# Redesigning a nanobody against a bacterial four-helix bundle

The surface this nanobody covers is a helical patch on a bacterial four-helix bundle protein. Two stretches of the target run through it, setting small nonpolar side chains among charged ones, many of them acidic.

Target sequence: METVKSYRDLKVWQRAMDLAVAAYELTRGFPRDEQFGLTSQIRRATVSTAANIAEGYGRSTKGAYLSFLRIAQGSLKEVETHLILATRVSVCTETATKPLLEETDELGRMLRALIVRLEQHVDR

Starting nanobody: QVQLVESGGGLVQAGGSLRLSCAASGRTFSGYTMAWFRQAPGKEREFVAAVNAEGNTNYADSVKGRFTISRDNAKNTVFLQMNSLKPEDTAVYYCAASILFYPSTSPSRYQYWGQGTQVTVSS

Here is the predicted structure of the unmutated complex.
């Protein structure tokens, strides 16, 4: 039996999904020549962040869960990098990226806190 | 530390007006979608109005024509002008903010919330 509410009840997953939606909204306004550039890269990285949180939650061992959470952290750093670059190359404005960058920071803090808690709870 | 603080609530007679303010601090919210929700005793939190970063608005049917949402980005503040108040408008009113562009009616789409201000409309 699959519990529809397990990883979907995680605030970190919910926030990661919101970040992905916001990234789709933002990149919809990007120039066509970014279709396979920044548009694709930002969307992929935000989706990967949420997907790895969900994948890790479904694993049976703490080590596997931690591994996927660390992959999600890496994807989140990719999101940050691409958003900063999008502003620097004038594909979008700083005002448009600022909420997403702030959410990326908040998600990073949430992921780090979750990882720390998991590392402190040793299986007996 | 991010904070949203509502003010301007109170007791008002039916047919009267109130203006709610939501002061935001800890970051600039000019790029966010800002919204008002309300919750009456024994009821679920319900959507009132939202305005996105470009000024696009969405209103609940029950308040259209009576309430106006606006924002002053220089003051990092969002407002709800409430006219022609009715007893059924009695509720705690909450300010909320979302990273999403679409002015959603769903509370789950908002990442930041204030603590609320009481509005009581006497008949």
């Amino acid at each position: 039996m699959e519990t529809v509410k397990s990883y979907r009840d995680l605030k970190v997953w919910q926030r990661a999904m919101d970040l992905a939606v916001a990234a789709y909204e933002l990149t919809r306004g990007f120039p066509r020549d970014e279709q396979f550039g920044l548009t694709s890269q930002i969307r992929r990285a935000t989706v990967s962040t949420a997907a790895n949180i969900a994948e890790g939650y479904g694993r049976s061992t703490k080590g596997a869960y931690l591994s996927f959470l660390r992959i999600a952290q890496g994807s989140l750093k990719e999101v940050e990098t691409h958003l900063i670059l999008a502003t620097r190359v004038s594909v979008c404005t700083e005002t448009a990226t600022k909420p997403l960058l702030e959410e990326t920071d908040e998600l990073g803090r949430m992921l780090r806190a979750l990882i720390v808690r998991l590392e402190q709870h040793v299986d007996r | 530390q991010v904070q949203l603080v509502e003010s301007g609530g109170g007791l008002v007679q039916a047919g009267g007006s109130l203006r709610l303010s939501c002061a935001a601090s800890g970051r600039t919210f000019s790029g966010y979608t800002m919204a008002w929700f309300r919750q009456a005793p024994g009821k679920e939190r319900e959507f009132v109005a939202a305005v996105n970063a470009e000024g696009n608005t969405n209103y609940a049917d029950s308040v259209k024509g009576r309430f106006t949402i606006s924002r002053d980005n220089a003051k990092n503040t969002v407002f709800l002008q409430m006219n022609s108040l009715k007893p059924e408008d009695t509720a705690v009113y909450y300010c909320a903010a979302s990273i999403l562009f679409y002015p959603s009616t769903s509370p789950s789409r908002y990442q930041y919330w204030g603590q609320g201000t009481q509005v009581t409309v006497s008949s």

Residues are numbered sequentially along each chain, not by an antibody convention. The structures and the effects on binding described here are all computer predictions, not laboratory measurements.

Each design adds a mutation to the working design, which is the best so far and begins as the starting nanobody. A mutation carries forward only if it improves on that design.

## The CDR1 and CDR3 tyrosines

What happens with Tyr32Val? In CDR1, the nanobody's Tyr32 rests against target Pro99 and hydrogen-bonds to target Glu102.

Result: The design underperforms by a wide margin in silico, and the model cannot place it reliably on the target. Valine is short and has no hydroxyl, so it probably gives up both the hydrogen bond and the ring's fit against the proline.

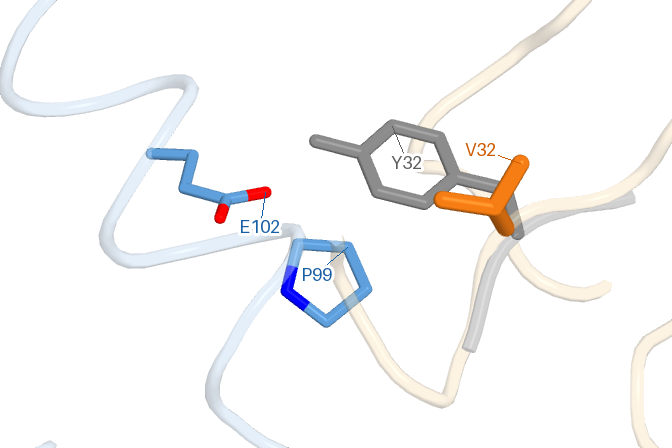
Tyr32Val laid onto the earlier design's pose near target Pro99 and Glu102, with the old side chain gray, the new one orange and target residues blue. In every panel, a dashed line is a polar contact in that particular model; some don't hold up in repeat predictions, and the text doesn't count them.

How does Tyr102Ile fare? The nanobody's Tyr102, in CDR3, makes a backbone hydrogen bond to target Glu25.

Result: It roughly matches the working design in silico, so Tyr102 stays. The isoleucine only grazes Glu25. Since the original bond comes from the backbone, the tyrosine ring may contribute little here.

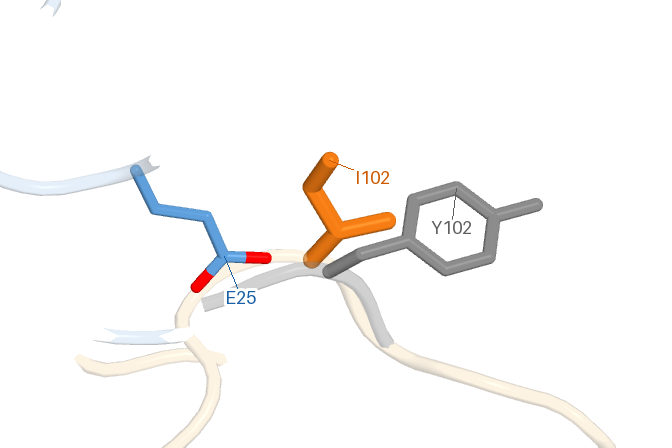
Tyr102Ile beside target Glu25.

What does Tyr32Arg do? It puts a positive charge in place of the ring that meets target Pro99 and Glu102.

Result: This design underperforms in silico, and its position on the target is uncertain. Arginine could in principle pair with the glutamate, but its flexible chain may be a poor substitute for a ring lying against proline.

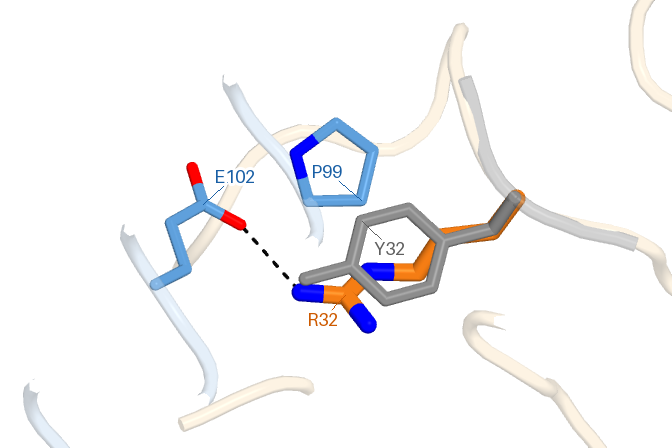
Tyr32Arg with target Pro99 and Glu102.

And Tyr112Asn? The nanobody's Tyr112, at the end of CDR3, has only glancing contact with target Arg15, Glu103 and Glu106.

Result: In silico it underperforms heavily, with no dependable bound structure. Such light contacts do not explain so large a loss. The ring may help hold CDR3 in shape.

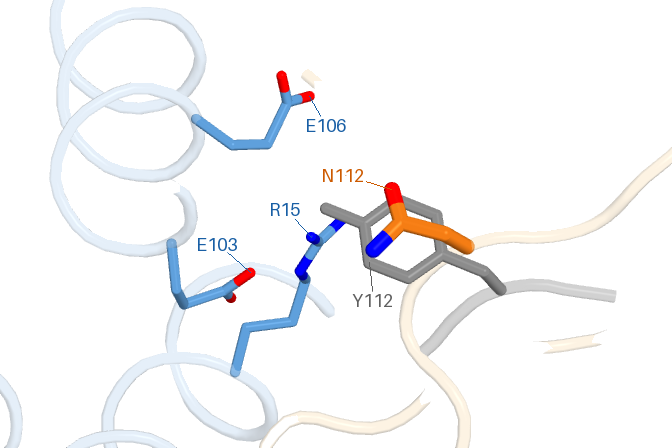
Tyr112Asn near target Arg15, Glu103 and Glu106.

## The nonpolar stretch of CDR3

What comes of Leu100His? The nanobody's Leu100 nestles against target Asp18, Val21 and Ala22.

Result: The histidine design underperforms in silico and finds no clear placement. Valine and alanine offer a nonpolar surface, which likely suits leucine better than it does a flat, polar ring.

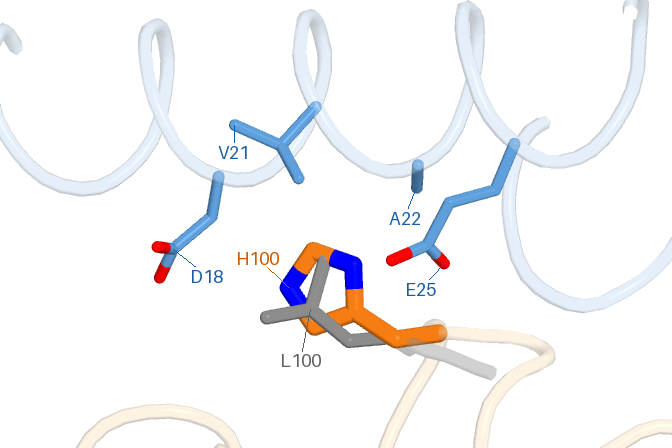
Leu100His with target Asp18, Val21, Ala22 and Glu25.

How does Ile99Leu compare? The nanobody's Ile99 spans both stretches of the site, touching target Asp18 and Ala22 on one side and Pro99 and Glu103 on the other.

Result: It underperforms sharply in silico, and the model settles on no trustworthy arrangement. Leucine has the same atoms as isoleucine but branches one carbon farther from the backbone, which suggests that exact shape matters here.

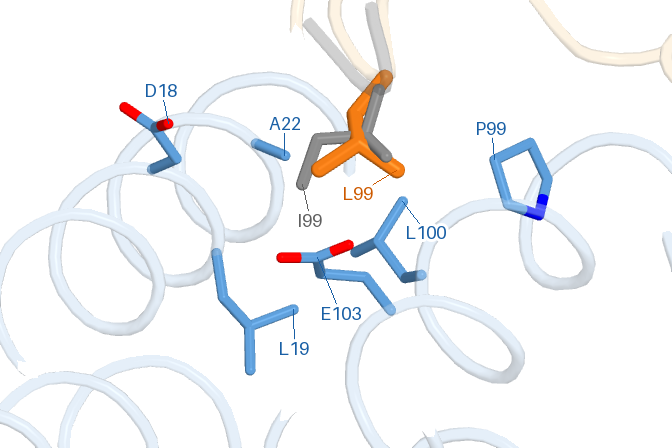
Ile99Leu among target Asp18, Leu19, Ala22, Pro99, Leu100 and Glu103.

What about Leu100Pro? This exchanges the leucine lying against target Asp18, Val21 and Ala22 for a residue whose side chain loops back onto its own backbone.

Result: Here the design underperforms severely in silico, without a reliable docked structure. Like histidine, proline probably fails to cover the nonpolar patch as leucine does, and it may also distort the loop.

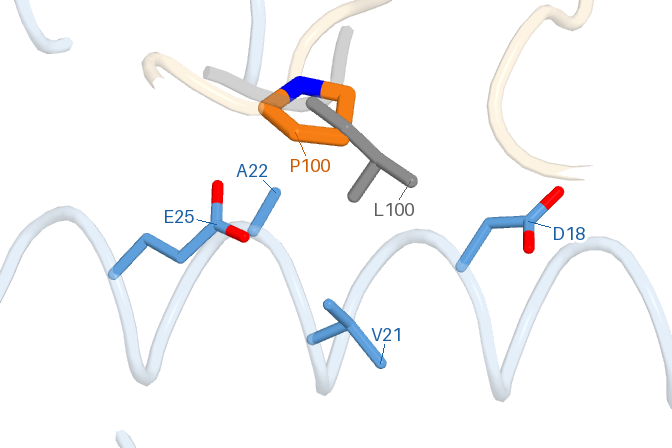
Leu100Pro with target Asp18, Val21, Ala22 and Glu25.

Where does Phe101Leu lead? The nanobody's Phe101 leans on target Glu25 and hydrogen-bonds to it through the backbone.

Result: The design outperforms the working design in silico and replaces it, so Leu101 carries forward. Leucine keeps both interactions with Glu25, so the contacts alone do not account for the gain. A smaller nonpolar side chain may simply sit more comfortably along the glutamate's carbon chain.

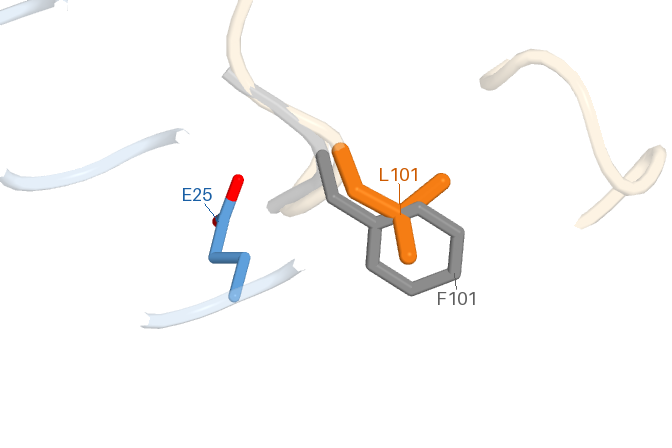
Phe101Leu against target Glu25.

## Around target Pro99 and Glu25

How does Tyr32Arg behave with Leu101 in place? The nanobody's Tyr32 still lies against target Pro99 and bonds to Glu102.

Result: It underperforms in silico, this time by a large margin, and again cannot be positioned with confidence. In both backgrounds, a possible charge pair seems not to make up for the tyrosine.

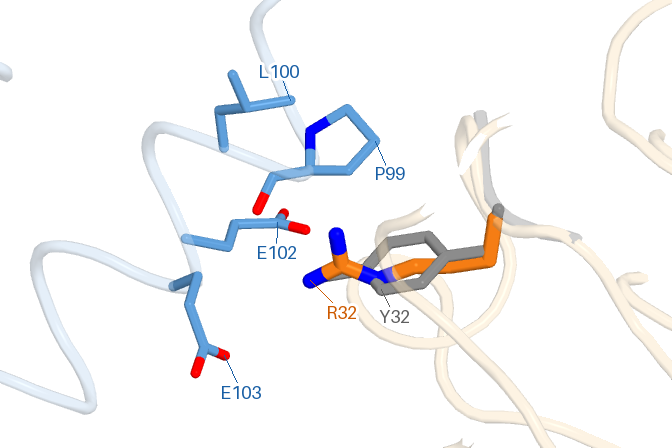
Tyr32Arg laid onto the earlier design's pose near target Pro99, Leu100, Glu102 and Glu103.

What follows from Ile99Arg? The isoleucine's target neighbors include the acidic Asp18 and Glu103, along with Ala22 and Pro99.

Result: The arginine design greatly underperforms in silico, and no convincing complex emerges. Despite the nearby acids, the space probably calls for a compact nonpolar side chain. If even leucine fits poorly, a long, charged one is unlikely to be accommodated.

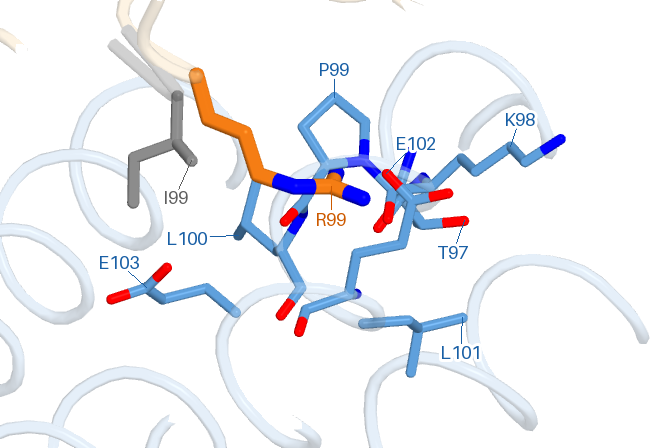
Ile99Arg laid onto the earlier design's pose beside target residues Thr97 through Glu103.

How does Tyr32Leu turn out? A branched nonpolar side chain takes over from the tyrosine that contacts target Pro99 and Glu102.

Result: In silico this design underperforms markedly, leaving its binding geometry unresolved. Valine, arginine and leucine all lack tyrosine's pairing of a ring with a hydroxyl. That pairing appears to matter, though these designs do not separate its two parts.

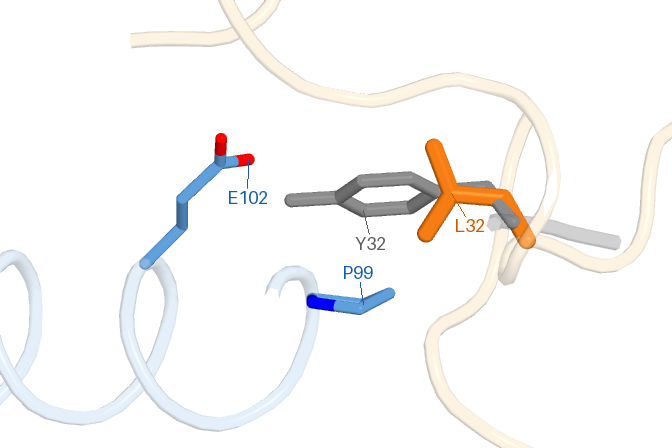
Tyr32Leu with target Pro99 and Glu102.

What is the effect of Leu101Asn? The nanobody's Leu101 sits against target Glu25 and makes a backbone hydrogen bond to it.

Result: By a wide margin, it underperforms in silico, and the model has no firm placement for it. Asparagine is close to leucine in shape but polar. Since phenylalanine and leucine both fare better, the position likely needs a nonpolar side chain, even beside an acid.

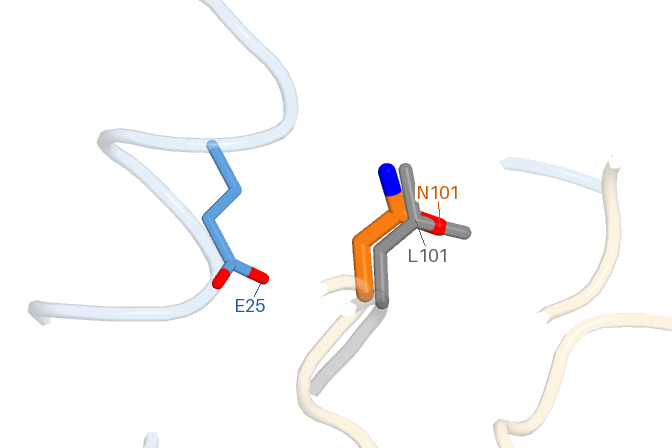
Leu101Asn beside target Glu25.

## CDR3 around target Arg15 and Glu103

What does Tyr112Arg bring? The nanobody's Tyr112 just brushes target Arg15, Glu103 and Glu106.

Result: The design underperforms substantially in silico. Arg112 forms a salt bridge with target Glu103 but also comes close to the like-charged target Arg15. Elsewhere, the nanobody's Ile99 picks up target Leu19, while its Arg27 loses its snug contact with target Glu102 and moves away from target Arg109.

Charge repulsion may contribute, but neutral asparagine also fares poorly here. Loss of the tyrosine, perhaps as a support for the loop, is the likelier shared cause.

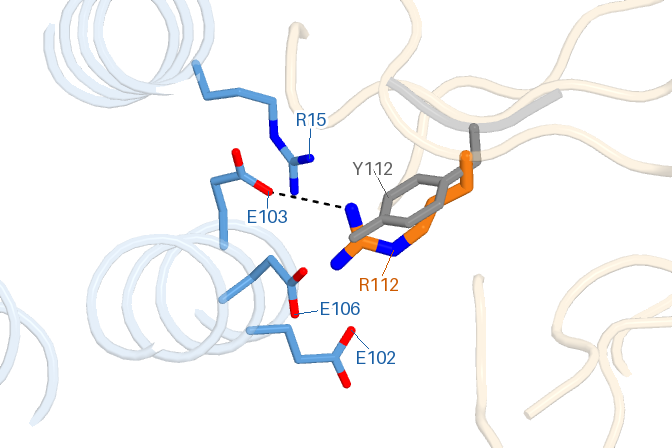
Tyr112Arg with target Arg15, Glu102, Glu103 and Glu106.

What happens with Gln111Tyr? The nanobody's Gln111 lies along target Arg15 and hydrogen-bonds to target Asp18.

Result: This one outperforms in silico and becomes the working design, carrying both Leu101 and Tyr111. The tyrosine keeps the Arg15 contact and a hydrogen bond to Asp18, and now also presses against target Asp18 and Glu103. The nanobody's Arg109 closes in on Asp18, while its Ile99 loses touch with that residue. The gain plausibly comes from a broader side chain that reaches both stretches of the site while preserving the polar bond.

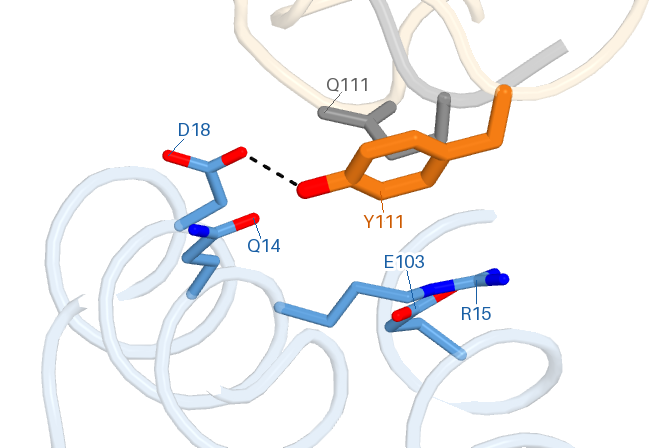
Gln111Tyr among target Gln14, Arg15, Asp18 and Glu103.

How does Ile99Leu fare alongside Leu101 and Tyr111? The nanobody's Ile99 now touches target Ala22, Pro99 and Glu103.

Result: Once again it underperforms heavily in silico. Leucine retains Ala22 and Glu103 but loses target Pro99. This supports the inference that isoleucine's branching fits the space in a way that leucine's does not.

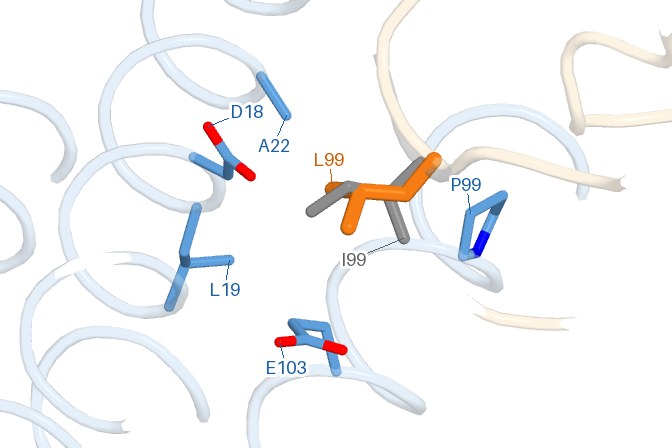
Ile99Leu among target Asp18, Leu19, Ala22, Pro99 and Glu103.

## What the target wants from a binder

The best design overall combines Phe101Leu and Gln111Tyr. It far outperforms the starting nanobody in silico, although its predicted interface is only moderately certain.

Final nanobody: QVQLVESGGGLVQAGGSLRLSCAASGRTFSGYTMAWFRQAPGKEREFVAAVNAEGNTNYADSVKGRFTISRDNAKNTVFLQMNSLKPEDTAVYYCAASILLYPSTSPSRYYYWGQGTQVTVSS

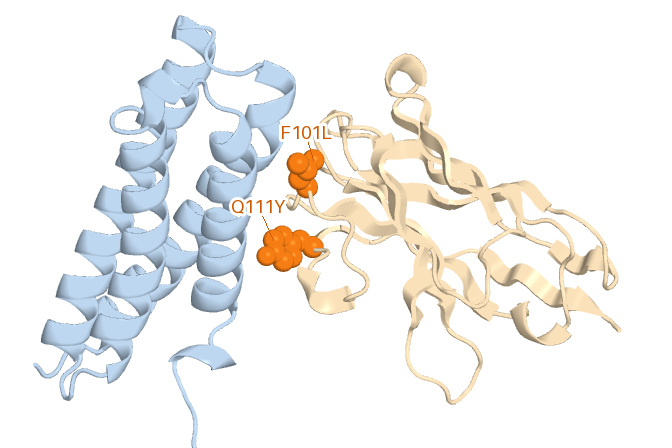
The whole final complex, with the target pale blue, the nanobody pale orange and the side chains that differ from the start shown as orange spheres.

The predictions favor a closely fitted nonpolar stretch in CDR3. The nanobody's Ile99 sits among target Ala22, Pro99 and Glu103, its Leu100 covers target Asp18, Val21 and Ala22, and its Leu101 lies along target Glu25. Position 102 seems more forgiving, with isoleucine doing about as well as tyrosine.

Around that stretch, the predictions favor tyrosines. The nanobody's Tyr32 and Tyr111 each lay a ring against the target while hydrogen-bonding to an acid, target Glu102 and Asp18 respectively. Its Tyr112 is worth keeping despite little direct contact. Salt bridges from nanobody Arg27 to target Glu102 and from nanobody Arg109 to target Asp18 complete the modelled interface, though no mutation tests them.

The predictions argue against adding arginine simply because the surface is acidic, since it underperforms at nanobody positions 32, 99 and 112. They also disfavor valine or leucine at 32, leucine at 99, histidine or proline at 100, and asparagine at 101 or 112. On this surface, predicted binding appears to depend more on shape and nonpolar fit than on extra opposite charges.